# An antibody Fv against a KH domain, mutant by mutant

The starting design is an antibody Fv that sits across a helix and the neighbouring strands and loops of its target, a KH domain of heterogeneous nuclear RNP K-like protein 2 from Vanderwaltozyma polyspora.

Target: IINIRVLVTRAQCSAIIGTKGDRIKSLIENRGVRMIASNQTLPDSDERLLEIQGTSMAITKVLEDI

Starting design: VH: QVQLVQSGAEVKKPGASVKVSCKASGYTFTDYGMNWVRQATGQGLEWMGWIAPENGLTGYAQKFQGRVTMTRNTSISTAYMELSSLRSEDTAVYYCARGIRKRLPKGLDYWGQGTTVTVSS VL: QSVLTQPPSVSAAPGQKVTISCSGSSSDFDRFDVSWYQQLPGTAPKLLIYDDNKRASGIPDRFSGSKSGTSATLGITGLQTGDEADYYCGTDNIFNPSPFVFGGGTKLTVL

Predicted complex (target, then binder):
């Protein structure tokens, strides 16, 4: 089990989350990871932090899907 | 049918730890998340955390982070919640509750009978 | 940590209809799945509604759920004295390290 952090733009984050959060919930359930999308941008940036926790294989599959 | 049976009541002193068990039957244990919820006398429900039995991933309420550990033994379909550094305000009934999703803590559809934990000096 | 606000109490006569509200403070509330729980005195809670508006198995259709904007509503029609209980809403929150929270609860009195 490892934890990674990915920087995403506000638009990328919205696309990953999906309508009513359906896409991020599907990724969590189907790929067996924990995902947390920060609701605030980094200082002086429009980028947000996306945290992903799971096995390296599961995280790789999630990264391929997004 | 689906049943969650919890371990018996506990009386503890401040500073001690408690570990509550929750044995599941009537369904495939690894297909549904397990949540832990407590309720002090005359108070509302307080979600403590969850575990995904399939892969052991957990999520804890921030209030309990650092004091709670949730584990499971899939061979005997049993989930555990351990709360350390007990205080009198931890006196409550502790419930396990099955979630409708494998890896998301939502829709708590079946509940254990509850375990009373009393912390007194 | 997210806060879900419920009225502390509601009351109505047998046979009448009552609604119980659950309000979130986040503009992302429409992305959260709302569930509702009944707790009869001295018992463990029971799931009534999940995924905003779906009834749990064995729950009669006089219980209903809905969600609009930052608010969700539990509706109970044909009130019975056996419906006198505490009612809780709960939501997931994918933006929070603590991914689930209950509302404060509403005591329903059937007069």
């Amino acid at each position: 089990i490892i934890n990674i952090r990915v920087l995403v733009t506000r638009a990328q984050c919205s696309a990953i989350i999906g309508t009513k959060g359906d896409r991020i919930k599907s990724l969590i359930e189907n790929r067996g990871v924990r995902m947390i999308a920060s609701n605030q941008t980094l200082p002086d940036s429009d980028e947000r932090l996306l945290e992903i926790q799971g096995t390296s294989m599961a995280i790789t599959k999630v990264l391929e899907d997004i | 049918q689906v049943q969650l049976v919890q371990s018996g009541a506990e009386v503890k002193k401040p500073g001690a730890s408690v570990k509550v068990s929750c044995k599941a039957s009537g369904y495939t244990f690894t297909d549904y998340g397990m949540n832990w919820v407590r309720q002090a006398t005359g108070q509302g429900l307080e979600w403590m955390g969850w575990i995904a039995p399939e892969n052991g991933l957990t999520g804890y309420a921030q209030k309990f982070q650092g004091r709670v550990t949730m584990t499971r033994n899939t061979s005997i379909s049993t989930a555990y919640m351990e709360l350390s550094s007990l205080r009198s305000e931890d006196t409550a009934v502790y419930y396990c509750a099955r979630g409708i999703r494998k890896r998301l803590p939502k829709g708590l559809d079946y509940w254990g009978q509850g375990t009373t934990v009393t912390v007194s000096s | 940590q997210s806060v879900l606000t419920q009225p502390p109490s509601v009351s109505a006569a047998p046979g009448q209809k009552v609604t119980i509200s659950c309000s979130g403070s986040s503009s992302d509330f429409d992305r959260f799945d709302v569930s509702w729980y009944q707790q009869l005195p001295g018992t463990a809670p029971k799931l009534l509604i999940y995924d905003d508006n779906k009834r749990a198995s064995g729950i009669p259709d006089r219980f209903s759920g809905s969600k609009s904007g930052t608010s969700a509503t539990l509706g109970i029609t044909g009130l019975q004295t056996g419906d006198e209980a505490d009612y809780y809403c709960g939501t997931d929150n994918i933006f929070n390290p603590s991914p689930f929270v209950f509302g404060g609860g509403t005591k329903l009195t059937v007069l």

Nothing here is measured experimentally; structures and binding effects alike are computational predictions. Numbering is sequential along each chain, and binder residues carry VH or VL.

CDR-H3 lies against the target helix at Lys25, Ile28 and Glu29, while VL Asp33 and VL Asp92 both form salt bridges with that lysine. CDR-L1 covers target Ile17 and Lys20, CDR-L3 reaches from the helix to target Arg34 and Ala37, and CDR-H2 meets target Gly32 and Val33.

## VL Asp30Gln

VL Asp30, in CDR-L1, only grazes target Lys20. The glutamine form is predicted to grip the target about as tightly as the start, which remains the running best. The contact stays marginal, so the charge probably contributes little.

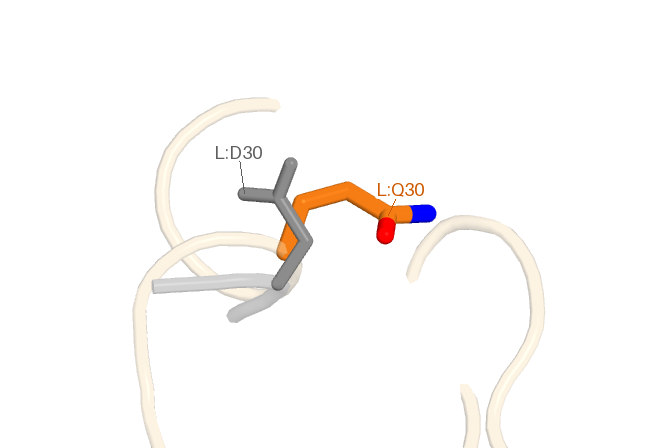
VL Asp30Gln, with the old side chain gray and the new one orange; target residues, blue in close-ups, are too distant to appear here. The close-ups each come from a single predicted structure, whose polar contacts are dashed; the discussion ignores those that don't recur across predictions.

## VL Arg31Ser

VL Arg31, in CDR-L1, rests on target Ile17 and Lys20, and its backbone hydrogen-bonds to target Lys25. The model says serine leaves the interface about as strong, and the start stays. Serine keeps the Lys20 contact and backbone bond but loses Ile17, suggesting that arginine gains little from that hydrophobic surface.

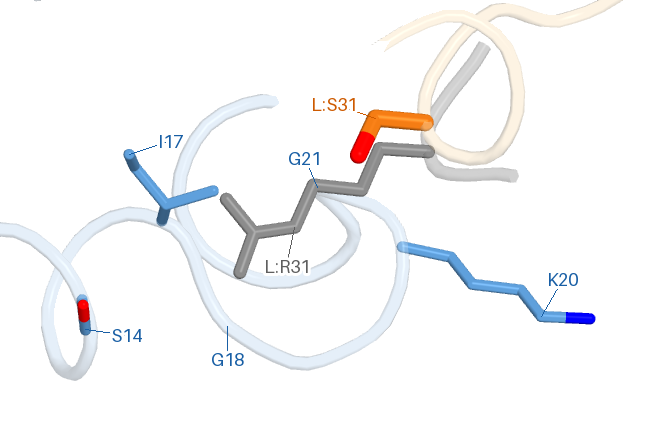
VL Arg31Ser beside target Ile17, Lys20 and Gly21.

## VH Leu104Asp

VH Leu104, in CDR-H3, packs against target Lys25 and Ile28. Aspartate seems to hurt predicted binding badly and is dropped. There is no reliable pose to inspect, but pressing a carboxylate against isoleucine is likely to be costly.

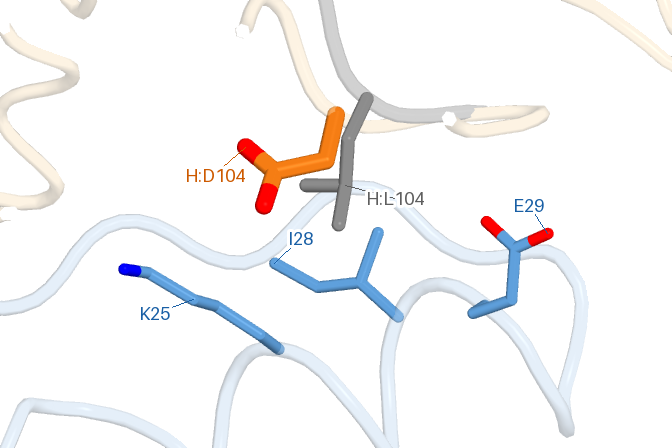
VH Leu104Asp with target Lys25, Ile28 and Glu29.

## VH Leu104Gly + VL Asp92Leu

This mutant changes the same leucine together with VL Asp92, the CDR-L3 partner of target Lys25. It is predicted to grip far less tightly, so the start is kept. The model cannot place it with confidence. Lost packing and a lost salt bridge are both plausible causes, and the pair cannot separate them.

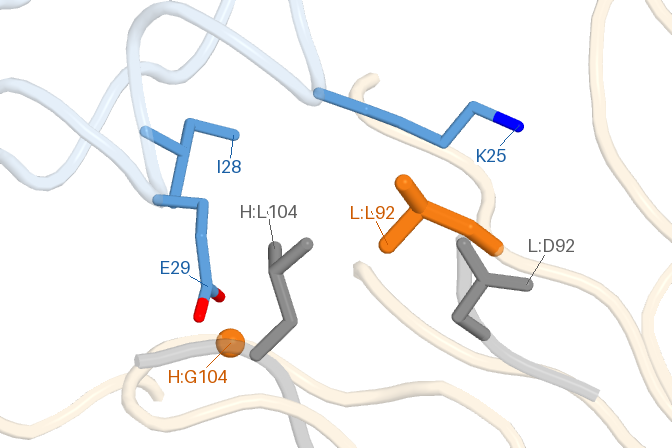
VH Leu104Gly + VL Asp92Leu with target Lys25, Ile28 and Glu29.

## VH Arg103Pro + VL Phe95Ser

VH Arg103, in CDR-H3, hydrogen-bonds to target Glu29 and touches Gly32; VL Phe95, in CDR-L3, covers target Ile17, Ala37 and Asn39. The model says the pair weakens the interface, and neither is kept. The pose is uncertain. Proline has no backbone NH to donate and serine cannot fill a ring's space, so either could be responsible.

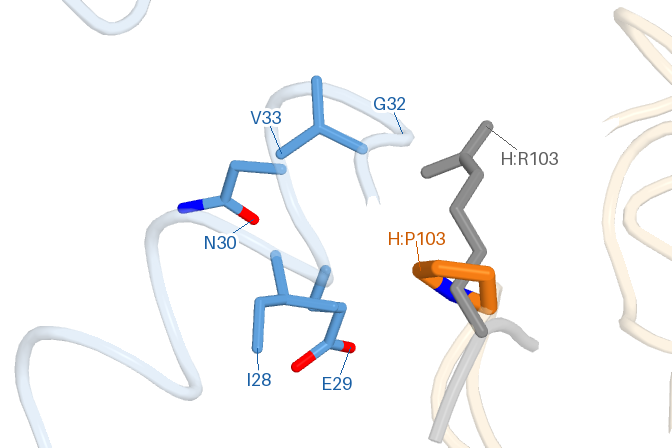
VH Arg103Pro near target Ile28, Glu29 and Gly32.

## VL Asp30Thr

Here threonine replaces the aspartate that brushes target Lys20. In the prediction it seems binding-neutral, and the start stays. Threonine is just as peripheral. Elsewhere, target Lys20 gains a salt bridge to VL Asp52 but nears VL Lys67, while VL Phe95 leaves target Ala37 and VL Pro97 loses its bond to target Arg34. These shifts may cancel.

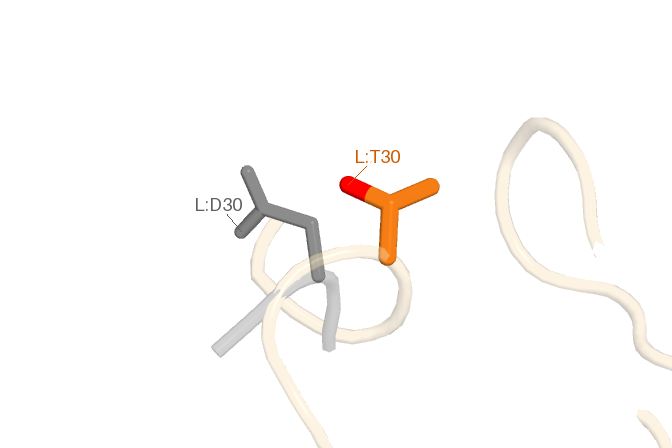
VL Asp30Thr, with no target residue near enough to draw.

## VL Ile94Val

VL Ile94, in CDR-L3, leans on target Ile24 and Lys25. The valine form is predicted to grip about as tightly and is not adopted. Valine touches target Ile28 instead, apparently exchanging one hydrophobic contact for another.

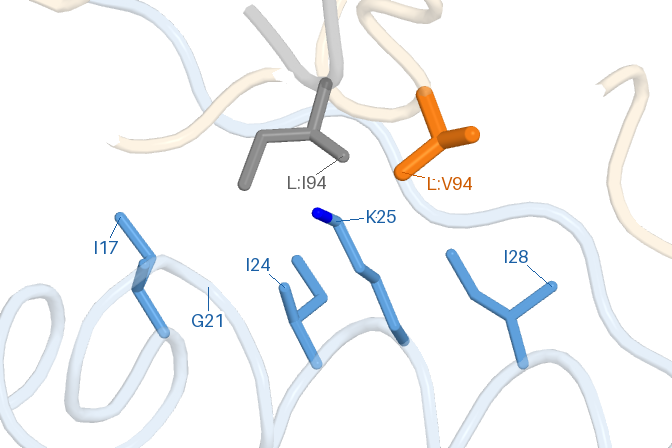
VL Ile94Val among target Ile24, Lys25 and Ile28.

## VL Arg31Tyr

Tyrosine replaces the arginine lying over target Ile17 and Lys20. The model says this strengthens the interface, and the mutant becomes the running best. Tyrosine keeps both contacts and the backbone bond to target Lys25. VL Asp28 now hydrogen-bonds to target Asn39, and VL Asp30 settles against target Lys20. A neutral ring probably suits this greasy, lysine-flanked patch, offering more surface than serine without arginine's positive charge.

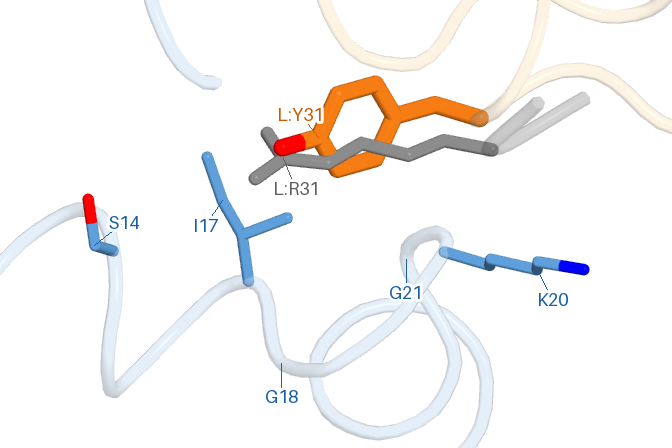
VL Arg31Tyr beside target Ile17, Lys20 and Gly21.

## VH Arg101Asp + VL Asn96Arg

VH Arg101, in CDR-H3, lies against target Glu29, and VL Asn96, in CDR-L3, just reaches target Ile36. The pair seems to hurt predicted binding severely and is dropped. No dependable pose emerges. Repulsion between the new aspartate and Glu29 is a reasonable guess, but the new arginine may also contribute.

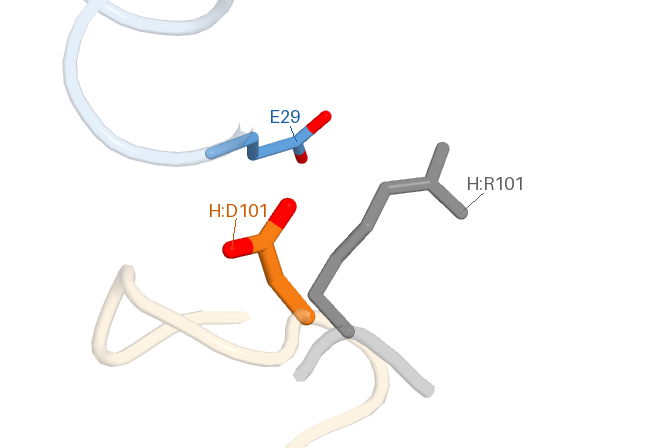
VH Arg101Asp with target Glu29.

## VH Arg103Leu

VH Arg103 contacts target Glu29 and Gly32, bonding to the glutamate through both its backbone and its side chain. The leucine form is predicted to grip more tightly and joins VL Tyr31 in the running best. Leucine gives up the side-chain bond but reaches target Ile28, and the VH Leu104 backbone gains a bond to Glu29. Hydrophobic packing seems worth more here than arginine's polar tip.

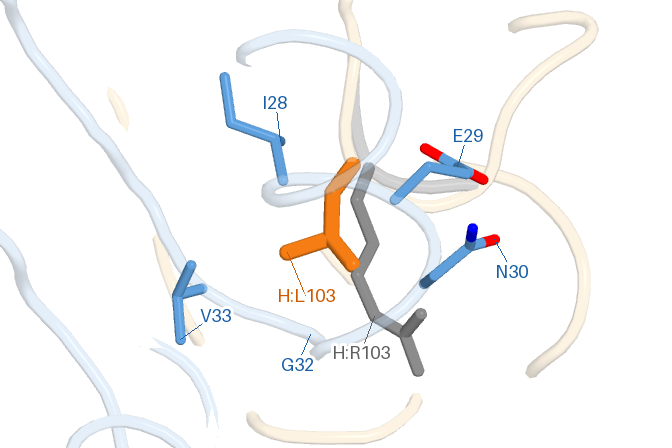
VH Arg103Leu near target Ile28, Glu29 and Gly32.

## VL Tyr31Gly

VL Tyr31 now covers target Ile17, Lys20 and Gly21, with its backbone bonded to Lys25. The model says glycine greatly weakens the interface, so tyrosine stays. Only a faint contact with Lys25 survives, and VH Arg101 and VH Lys102 lose their contacts with target Glu29. Since serine is tolerated in the starting design, glycine's flexibility may add to the cost of losing the ring.

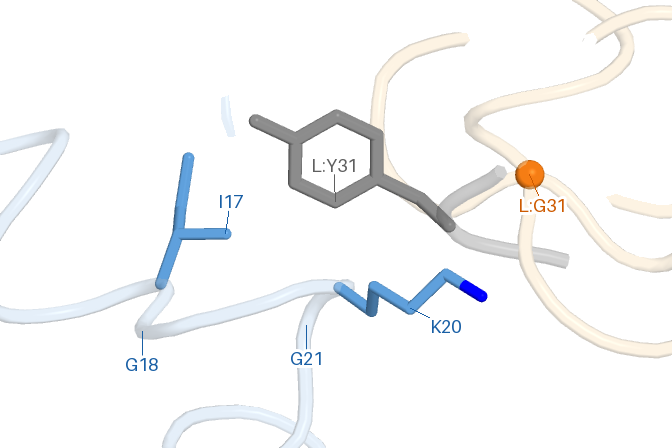
VL Tyr31Gly beside target Ile17, Lys20 and Gly21.

## VL Asp28Pro

VL Asp28, in CDR-L1, hydrogen-bonds to target Asn39. Proline seems to hurt predicted binding and is not kept. It makes no lasting target contact, so the missing bond is a likely cause, perhaps along with an altered loop shape.

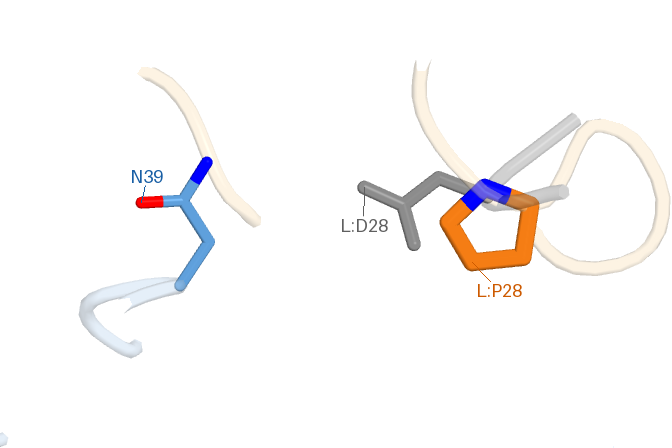
VL Asp28Pro with target Asn39.

## VH Arg101Asn

The arginine that packs against target Glu29 now changes alone. The asparagine form is predicted to grip less tightly, so arginine stays. Asparagine does hydrogen-bond to Glu29, but the backbones of VH Lys102 and VH Leu103 no longer do. The new bond apparently cannot repay those losses and the missing positive charge.

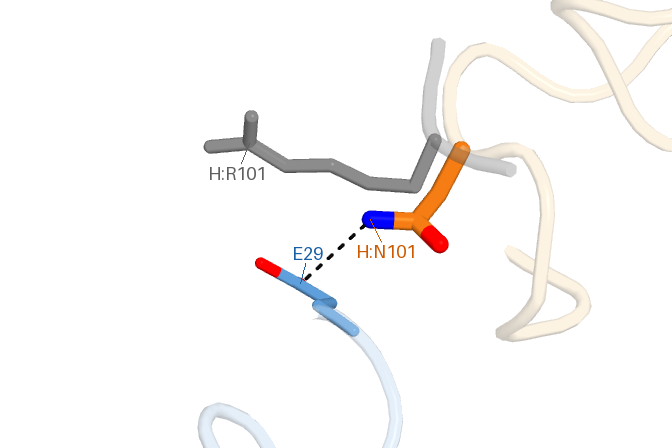
VH Arg101Asn with target Glu29.

## VH Leu103Tyr + VL Pro97Arg

VH Leu103 sits on target Ile28 and Gly32; VL Pro97, in CDR-L3, touches target Ile36 and bonds through its backbone to target Arg34. The model says the pair strengthens the interface, and both enter the running best. Tyrosine keeps leucine's contacts and adds packing against target Glu29. Arginine retains the backbone bond and forms a salt bridge with target Glu51, despite approaching target Arg5. The broader ring, the salt bridge or both could explain the gain.

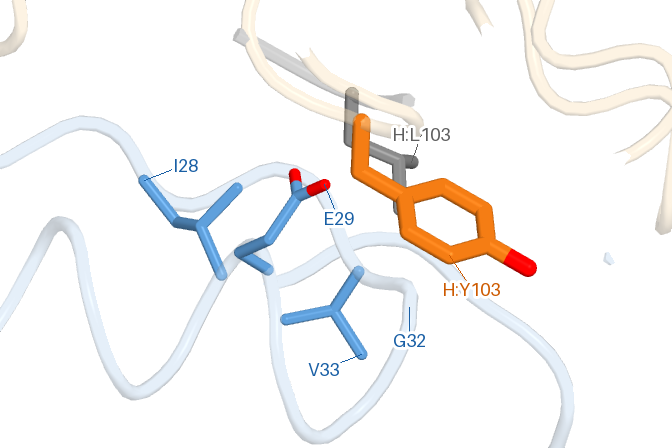
VH Leu103Tyr near target Ile28, Glu29 and Gly32.

## VL Asp92Arg

VL Asp92 forms a salt bridge with target Lys25. Reversing its charge seems to hurt predicted binding, and aspartate is retained. Arginine lies against the lysine, probably turning attraction into repulsion. VL Ile94 also slips off target Ile24, and VL Phe95 off target Ala37.

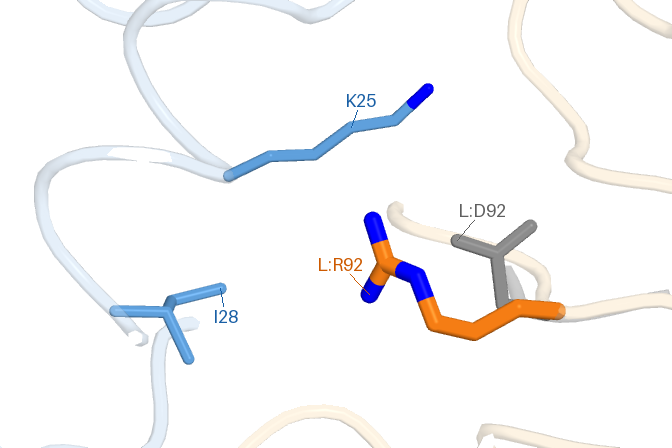
VL Asp92Arg with target Lys25 and Ile28.

## VH Lys102Arg

VH Lys102, in CDR-H3, bonds to target Glu29 through its backbone. The arginine form is predicted to grip about as tightly, leaving the running best unchanged. The bond persists, as one might expect when a conservative swap meets a main-chain contact.

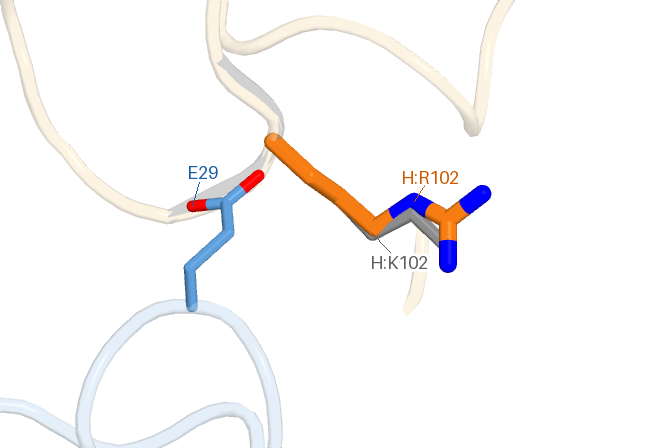
VH Lys102Arg with target Glu29.

## VH Arg103Tyr + VL Arg31Tyr + VL Pro97Arg

The best design overall carries these three mutations. It is predicted to bind far better than the start, with a confidently modelled interface.

Final design: VH: QVQLVQSGAEVKKPGASVKVSCKASGYTFTDYGMNWVRQATGQGLEWMGWIAPENGLTGYAQKFQGRVTMTRNTSISTAYMELSSLRSEDTAVYYCARGIRKYLPKGLDYWGQGTTVTVSS VL: QSVLTQPPSVSAAPGQKVTISCSGSSSDFDYFDVSWYQQLPGTAPKLLIYDDNKRASGIPDRFSGSKSGTSATLGITGLQTGDEADYYCGTDNIFNRSPFVFGGGTKLTVL

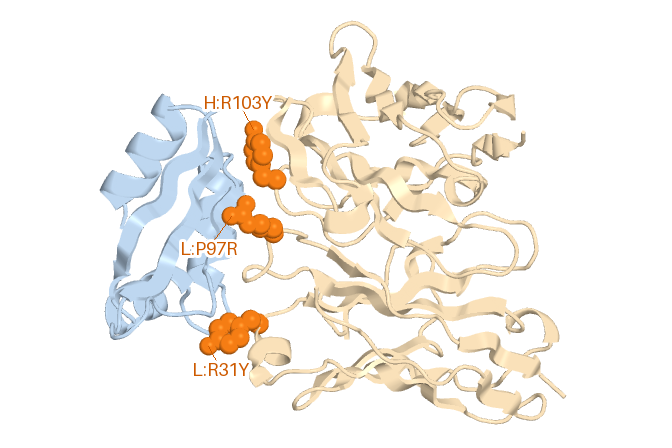
The whole final complex, with the target pale blue, the binder pale orange and side chains that differ from the start as orange spheres.

The predictions favor a binder built around the target helix. Target Lys25 wants acidic partners, here VL Asp33 and VL Asp92. Target Glu29 wants the CDR-H3 backbone, with VH Arg101 alongside. Target Ile28 wants hydrophobic cover from VH Leu104 and a leucine or tyrosine at VH 103.

Around that core, they favor tyrosine at VL 31 over target Ile17 and Lys20, and a hydrogen-bonding residue at VL 28 for target Asn39. VL Phe95 on target Ile17 and VL Arg97 opposite target Glu51 also look useful, though the evidence for each comes only from a double mutant. VL 30, VL 94 and VH 102 tolerate the modest swaps tried.

The predictions argue against an acid at VH 104, a positive charge at VL 92, glycine at VL 31, proline at VL 28 and a short polar residue at VH 101.